The target is NrdH-redoxin from a Candidatus Diapherotrites archaeon.

Target sequence: MGAIVYSIPNCAKCRAAKALLKRLGVEYEEFDVMADKEKAKEMVEKRRAVRTEDSKEVSLPVLDINGIIVEGFDRAKIEEAVKNTT

Starting nanobody, numbered sequentially along the chain: EVQLVESGGGLVQAGGFLRLSCELRGSSSPLLFFAWFRQAPGKEREFVAGMDGSTHYAEFVKGRFTISRDNAKSTVYLQMSSLKPEDTAIYFCARYRDVDDISSGERADYWGRGTQVTVSS

Folding the sequences together gives this model.
Amino acid sequence: MGAIVYSIPNCAKCRAAKALLKRLGVEYEEFDVMADKEKAKEMVEKRRAVRTEDSKEVSLPVLDINGIIVEGFDRAKIEEAVKNTT
Amino acid sequence: EVQLVESGGGLVQAGGFLRLSCELRGSSSPLLFFAWFRQAPGKEREFVAGMDGSTHYAEFVKGRFTISRDNAKSTVYLQMSSLKPEDTAIYFCARYRDVDDISSGERADYWGRGTQVTVSS
């Protein structure tokens, strides 16, 4: 099992996250949350599970790395999640 | 400071065209989920159109309005055609962090100040 990337077109942070996953050897599926309501809802539910109470920003990408949810591009968290899923 | 800024309103004759814009300023987040609402004098604010992973239009739109977006500019649009005097209202855009029930407006986390559209007969 690899990763899921919830993204949108023309998203620099989404491209950076995909590039990092590829460099780390992690296969991923990508879903455009502007074109797929079921995946948009799935993303929101996963984000809600990890969101702090005071965050008002919508951050992309949202990554699900074998059950570990990372919101936004955070290199350290992504690398840690990949390590912890082996 | 996060702001939604509407523009493009004005006075137009019945049957005419307008293109409204709503720009998200002060945020590094993309404008993902949004809706256009309108409020005529003495009436409640009502849903016009929105996007939540799919596109939605109120029944009264009847194919006359089209929403779109330009993510590079953090801007969304409402292209209005075949305008009628009953379309006269202040038009607002709203942003959402969630996909649930964008048609009510209750879950919007930001609202613009609105842009006036006046359609004369």
């Amino acid at each position: 099992m690899g990763a899921i990337v919830y993204s949108i077109p023309n998203c620099a942070k989404c491209r950076a996250a995909k590039a990092l996953l590829k460099r780390l050897g992690v296969e991923y599926e990508e879903f455009d949350v502007m074109a797929d309501k079921e995946k948009a809802k799935e993303m929101v539910e996963k984000r809600r599970a990890v969101r702090t109470e005071d965050s008002k920003e919508v951050s992309l990408p949202v990554l699900d790395i074998n059950g570990i949810i990372v919101e936004g591009f955070d290199r350290a968290k992504i690398e840690e999640a990949v390590k912890n899923t082996t | 400071e996060v702001q939604l800024v509407e523009s493009g309103g004005g006075l137009v004759q019945a049957g005419g065209f307008l293109r409204l814009s709503c720009e998200l300023r002060g945020s590094s987040s993309p404008l993902l989920f949004f809706a256009w609402f309108r409020q005529a004098p003495g009436k409640e604010r009502e849903f016009v159109a929105g996007m939540d992973g799919s596109t939605h239009y109120a029944e009264f739109v009847k194919g006359r309005f089209t929403i779109s977006r330009d993510n590079a500019k953090s801007t969304v649009y409402l292209q209005m055609s075949s305008l009628k005097p009953e379309d006269t209202a202040i038009y607002f855009c709203a942003r959402y962090r969630d996909v649930d029930d964008i048609s009510s407006g209750e879950r919007a986390d930001y609202w613009g100040r609105g842009t006036q559209v006046t359609v004369s007969s």

Every structure and outcome below reflects how a prediction model sees the interface, and none comes from a laboratory measurement.

The first mutant combines S29K, L32W and Y110H, and predicted affinity falls relative to the starting design, which serves as the reference. In the binder's CDR1, Ser29 hydrogen-bonds to target Glu57 and the backbone of Val58, while Leu32 rests against target Ile8, Met34, Val58 and Leu60. Tyr110, in CDR3, only grazes target Lys56. Larger side chains may crowd the CDR1 contacts, but the mutant cannot be placed reliably enough to tell.

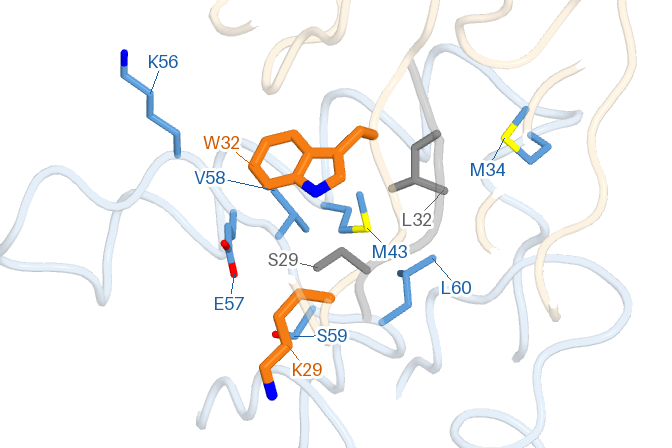
Binder replacements L32W and S29K near target Met34, Glu57, Val58 and Leu60, with old side chains in gray, new ones in orange and target residues in blue. In every panel, a dashed line is a polar contact in that particular model; the text goes by what most predictions agree on, which may be fewer bonds.

With S27D, P30R and R95K, the design comes out behind in the prediction. Binder Ser27 hydrogen-bonds to target Glu57, an acid likely to repel aspartate. Pro30 lies against target Ile8 and Leu60, nonpolar partners poorly suited to arginine, and Arg95 in CDR3 donates a hydrogen bond to the backbone of target Lys56. The mutant's position is uncertain, and any of the three could be responsible.

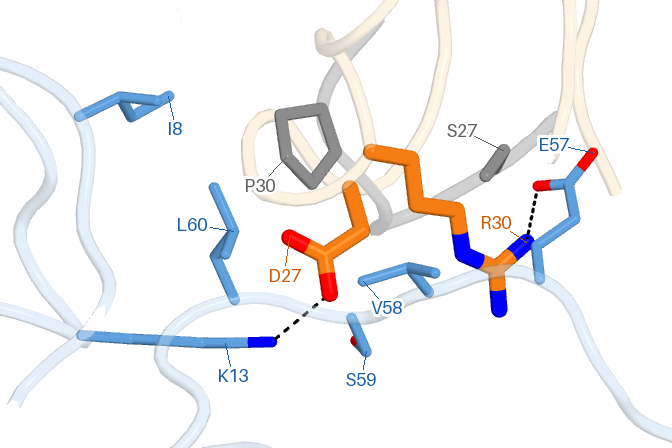
P30R and S27D beside target Ile8, Glu57 and Leu60.

The combination L31Q, S54N and D100Y is expected to reduce affinity sharply. Binder Leu31 has no stable partner, Ser54 in CDR2 brushes target Lys37, and Asp100 in CDR3 sits at the margins of target Lys41 and Arg48. Removing an acid near two basic residues could be costly, but no dependable complex emerges, and such faint contacts do not explain so large a loss.

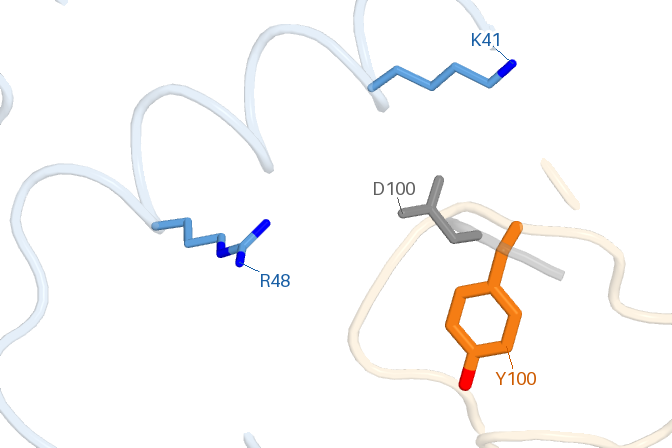
D100Y near target Lys41 and Arg48.

A mutant carrying L31T, S54A, R97K and V99I is expected to be a weaker binder. The first two positions contribute little direct contact. In CDR3, Arg97 lies along target Ser55, Lys56 and Val58 and hydrogen-bonds to the Ser55 backbone, but also sits close to the like charge of target Arg51. Lysine keeps that charge with less hydrogen-bonding capacity, while isoleucine adds bulk where Val99 meets target Ala40 and Lys41. The new arrangement is unresolved.

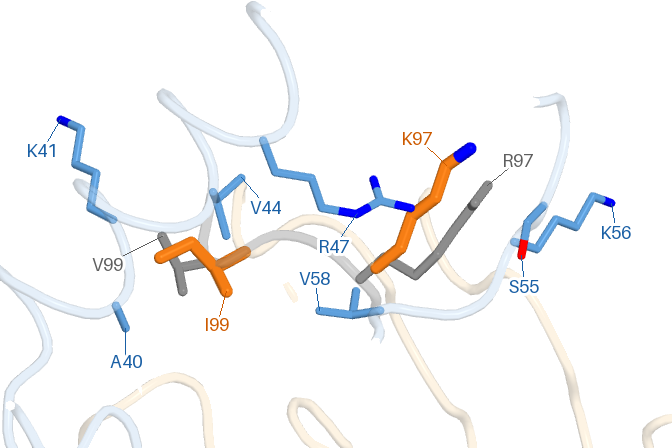
R97K and V99I with target Ala40, Lys41, Ser55, Lys56 and Val58.

Predicted affinity falls with the single replacement D98N. Binder Asp98, in CDR3, touches target Val44 and forms a salt bridge with Arg48. Asparagine has nearly the same shape but no charge, so the salt bridge probably matters in this binding arrangement, although the mutant itself is not placed with confidence.

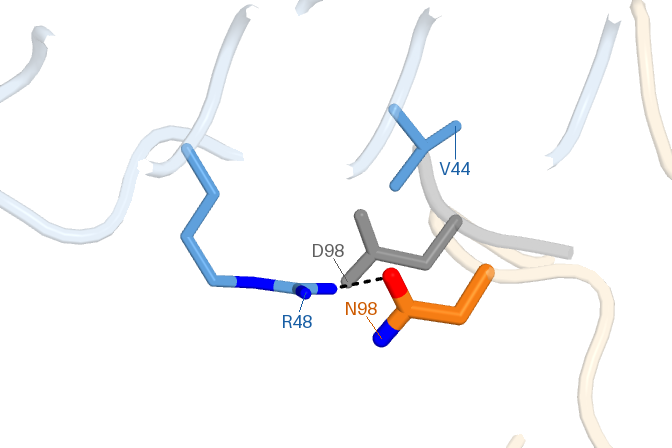
D98N next to target Val44 and Arg48.

Together, D52L, G53A, D98S and V99I come out far behind in the prediction. The binder gives up the acids that pair with target Lys37 and Arg48, at positions 52 and 98. It also gains a methyl group at Gly53, whose backbone hydrogen-bonds to that of target Asp36, and another at Val99. Losing two salt bridges is a plausible cause, though there is no reliable complex to inspect.

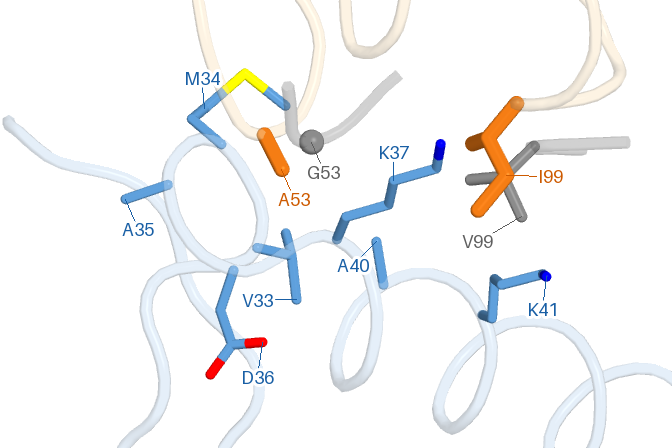
V99I and G53A near target Asp36, Lys37, Ala40 and Lys41.

R97I alone is expected to enhance affinity greatly, and this mutant becomes the reference. Binder Ile97 gives up the arginine's hydrogen bond to target Ser55 but keeps contact with Lys56 and Val58 and adds Val44. A branched hydrocarbon suits the two valines, and the repulsion from target Arg51 disappears. Both effects probably help, and lysine would have offered neither. The whole binder also shifts: its Pro30 gains target Val58, Phe33 trades Val44 for Met34 and Lys37, and Leu32 leaves Met34 and Leu60.

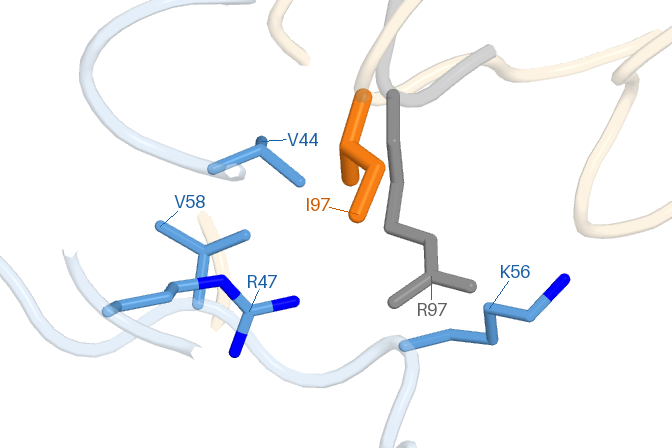
R97I among target Val44, Arg47, Lys56 and Val58, with the old binder laid onto the new pose.

Adding L32E, F33M and D52E gives what is expected to be a much weaker binder. Glutamate puts a charge where Leu32 meets target Val58, and methionine removes the ring that Phe33 lays against target Met34, Lys37 and Ala40. Position 52 stays acidic, but its longer reach may disturb the salt bridge to Lys37. These remain possibilities, since the model finds no convincing fit.

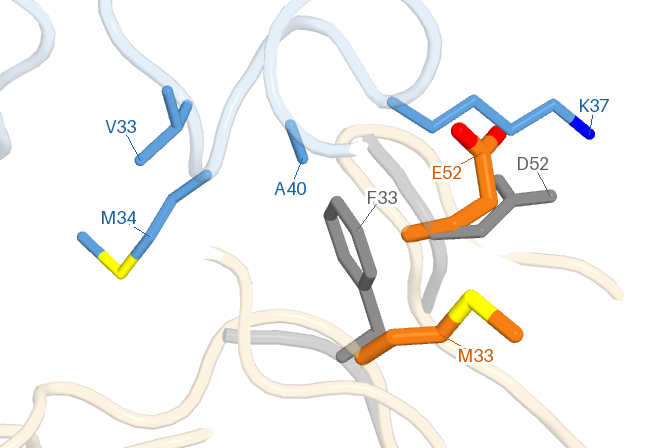
F33M and D52E near target Met34, Lys37 and Ala40, with the mutant laid onto the reference pose.

With G53W, predicted affinity falls steeply. Binder Gly53 now just skims target Met34 and Ala35. The mutant has no well-defined placement, but tryptophan may be too large for this spot, or CDR2 may need a backbone conformation that glycine adopts most easily.

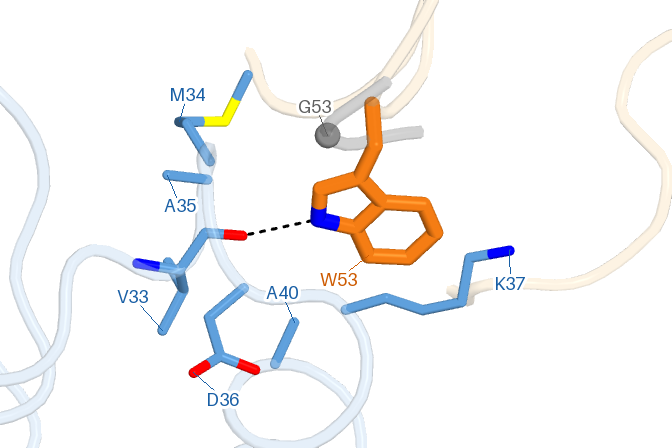
G53W beside target Met34, Ala35 and neighboring residues.

S103R leaves predicted affinity essentially unchanged and is not kept. Neither serine nor arginine at this CDR3 position makes a lasting contact with the target, which may explain why such a large chemical change is tolerated.

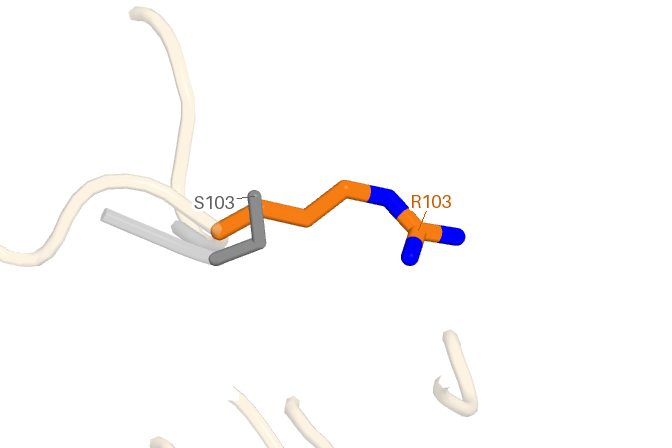
S103R, with no target residue close enough to be drawn.

Four CDR1 replacements, S27V, S29T, L32N and F33Y, put the design well behind in the prediction, by a large margin. Valine cannot make the hydrogen bond from Ser27 to target Glu57, and threonine adds a branch where Ser29 meets target Val58. Asparagine and tyrosine bring polar groups into the largely nonpolar contacts of Leu32 and Phe33. The complex is too uncertain to separate these effects.

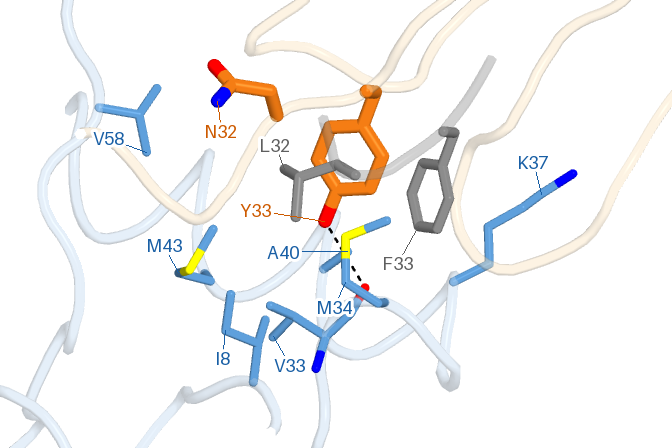
F33Y and L32N near target Met34, Lys37, Ala40 and Val58.

The CDR3 set D98N, E106D, R107E and Y110W is expected to enhance affinity, and all four pass into the reference. Binder Trp110 covers target Glu57 as well as Lys56, whereas tyrosine lay against only Lys56. Binder Ser29 also settles against Glu57, though Asp100 comes near the like charge of target Glu38. Positions 106 and 107 make no persistent contact.

D98N was unfavorable earlier, but in the shifted complex Asp98 no longer pairs with target Arg48. Aspartate and asparagine both simply rest on target Lys41, so the charge may have become dispensable. The broader tryptophan ring is a plausible source of the gain, but it is not tested alone.

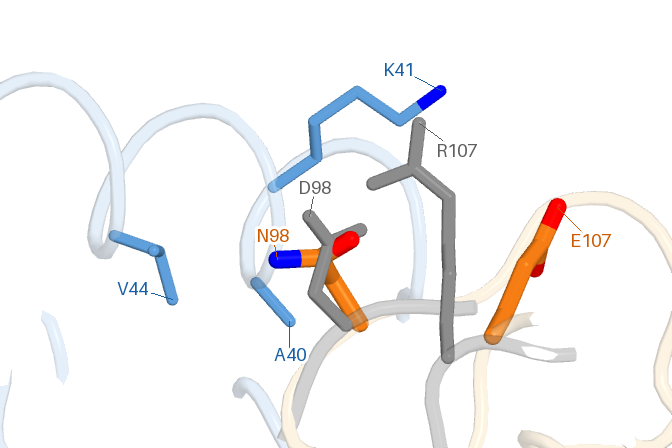
D98N and R107E, shown with target Ala40, Lys41 and Val44.

Predicted affinity rises with F34V, Y96F and S104D, making this mutant the reference. None of these binder positions, one in CDR1 and two in CDR3, touches the target consistently before or after. An effect on loop shape or overall charge is conceivable, but the contacts do not account for the gain.

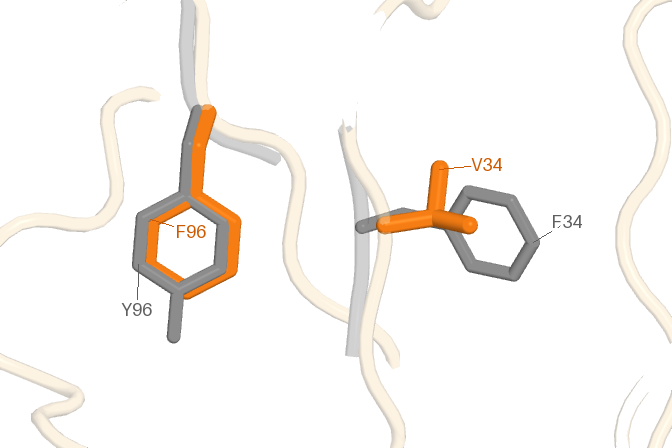
F34V and Y96F, with no target residue near enough to be shown.

S27D, D100N, D109N and W110L together are expected to reduce affinity greatly. In the reference, binder Asp100 forms a salt bridge with target Lys41 and a backbone hydrogen bond to Lys37, while Asp109 pairs with target Lys56. The mutant neutralizes both acids, shrinks the side chain covering Lys56 and Glu57, and puts an acid at position 27, next to Glu57. Any of these could hurt, and no trustworthy arrangement is found.

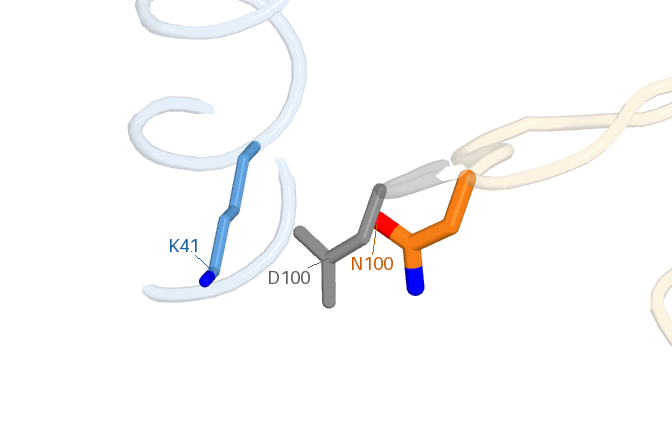
D100N beside target Lys41.

The mutant with S29R, F33I and G53T is likewise expected to be a far weaker binder. Arginine might seem a good partner for target Glu57, but the small Ser29 already nestles against it and bonds to the Val58 backbone. Isoleucine removes the Phe33 ring, and threonine adds bulk near target Met34 and Ala35. Crowding and lost packing are reasonable guesses, as the mutant's placement is unclear.

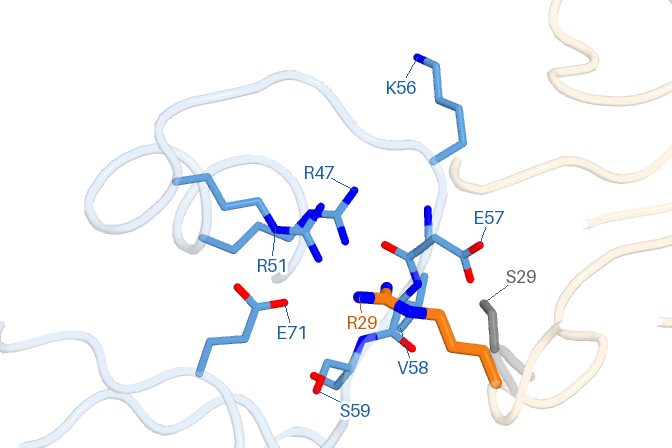
S29R near target Lys56, Glu57 and Val58, with the mutant laid onto the reference pose.

With S29A, F33H, F96Y and W110Y, predicted affinity falls sharply. Binder Ala29 touches target Val58 but cannot hydrogen-bond to its backbone as serine did. His33 bonds to the backbones of target Val33 and Met34 but loses Ala40, and Tyr110 exchanges packing on target Lys56 and Glu57 for a hydrogen bond to Glu57. Tyr96 stays out of contact.

Elsewhere, binder Gly53 gains a backbone bond to Met34, but Pro30 loses Val58, Arg95 loses its bond to Lys56, and Ile97 loses target Val44. The new polar contacts apparently do not compensate for those given up.

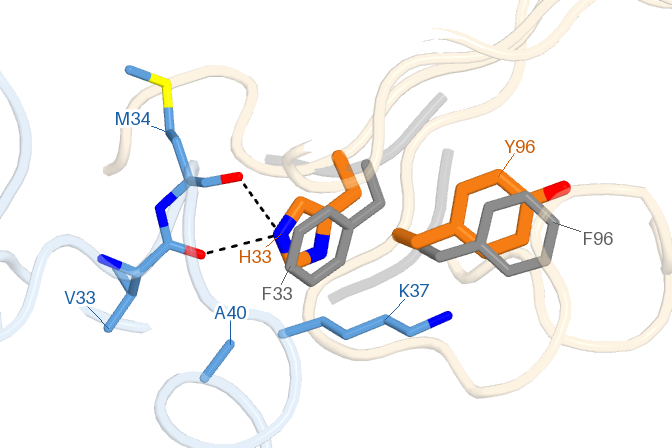
F33H and F96Y, shown with target Val33, Met34, Lys37 and Ala40.

F96Y, I97L and W110Y come out behind in the prediction. Binder Leu97 touches the same target residues as isoleucine, Val44, Lys56 and Val58, and Tyr96 again has no partner. Tyr110 rests on Lys56 and hydrogen-bonds to target Glu57. Binder Ser29 also bonds to Glu57, and Asn98 gains target Ala40 and Val44. However, Pro30 loses Val58 and Asp109 loses its salt bridge to Lys56. Those losses may outweigh the gains, though no single replacement can be blamed.

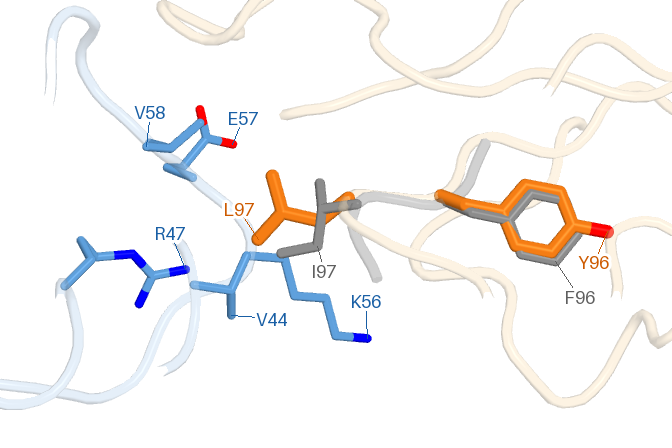
I97L and F96Y, shown with target Val44, Lys56 and Val58.

The best design overall therefore carries F34V, Y96F, R97I, D98N, S104D, E106D, R107E and Y110W. It is expected to be a much stronger binder than the starting nanobody, with moderate confidence in its modelled interface.

Final sequence: EVQLVESGGGLVQAGGFLRLSCELRGSSSPLLFVAWFRQAPGKEREFVAGMDGSTHYAEFVKGRFTISRDNAKSTVYLQMSSLKPEDTAIYFCARFINVDDISDGDEADWWGRGTQVTVSS

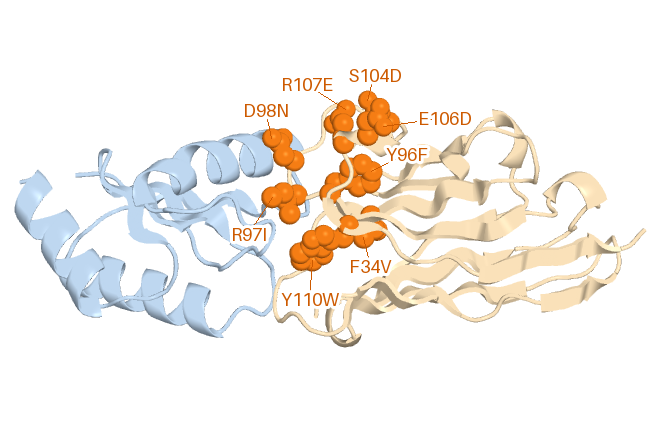
The whole final complex, with the target in pale blue, the binder in pale orange and side chains that differ from the start as orange spheres.

For this target, the predictions favor nonpolar packing bordered by acids that meet its lysines. The clearest preference is at binder position 97, where isoleucine against target Val44 and Val58 does far better than arginine. Glycine is favored over tryptophan at position 53.

The remaining preferences rest on modelled contacts and grouped replacements. Binder Pro30, Leu32 and Phe33 cover target Ile8, Val58, Met34 and Ala40, while the small hydroxyl side chains of Ser27 and Ser29 bond to Glu57 and the Val58 backbone. Asp52, Asp100 and Asp109 pair with target Lys37, Lys41 and Lys56, respectively. Arg95 holds the Lys56 backbone, and the broad ring of Trp110 spans Lys56 and Glu57. The predictions argue against positive charge at 97, an acid at 27, bulk at 29 or 53, polar groups at 30, 32 or 33, and removing an acid while it forms a salt bridge.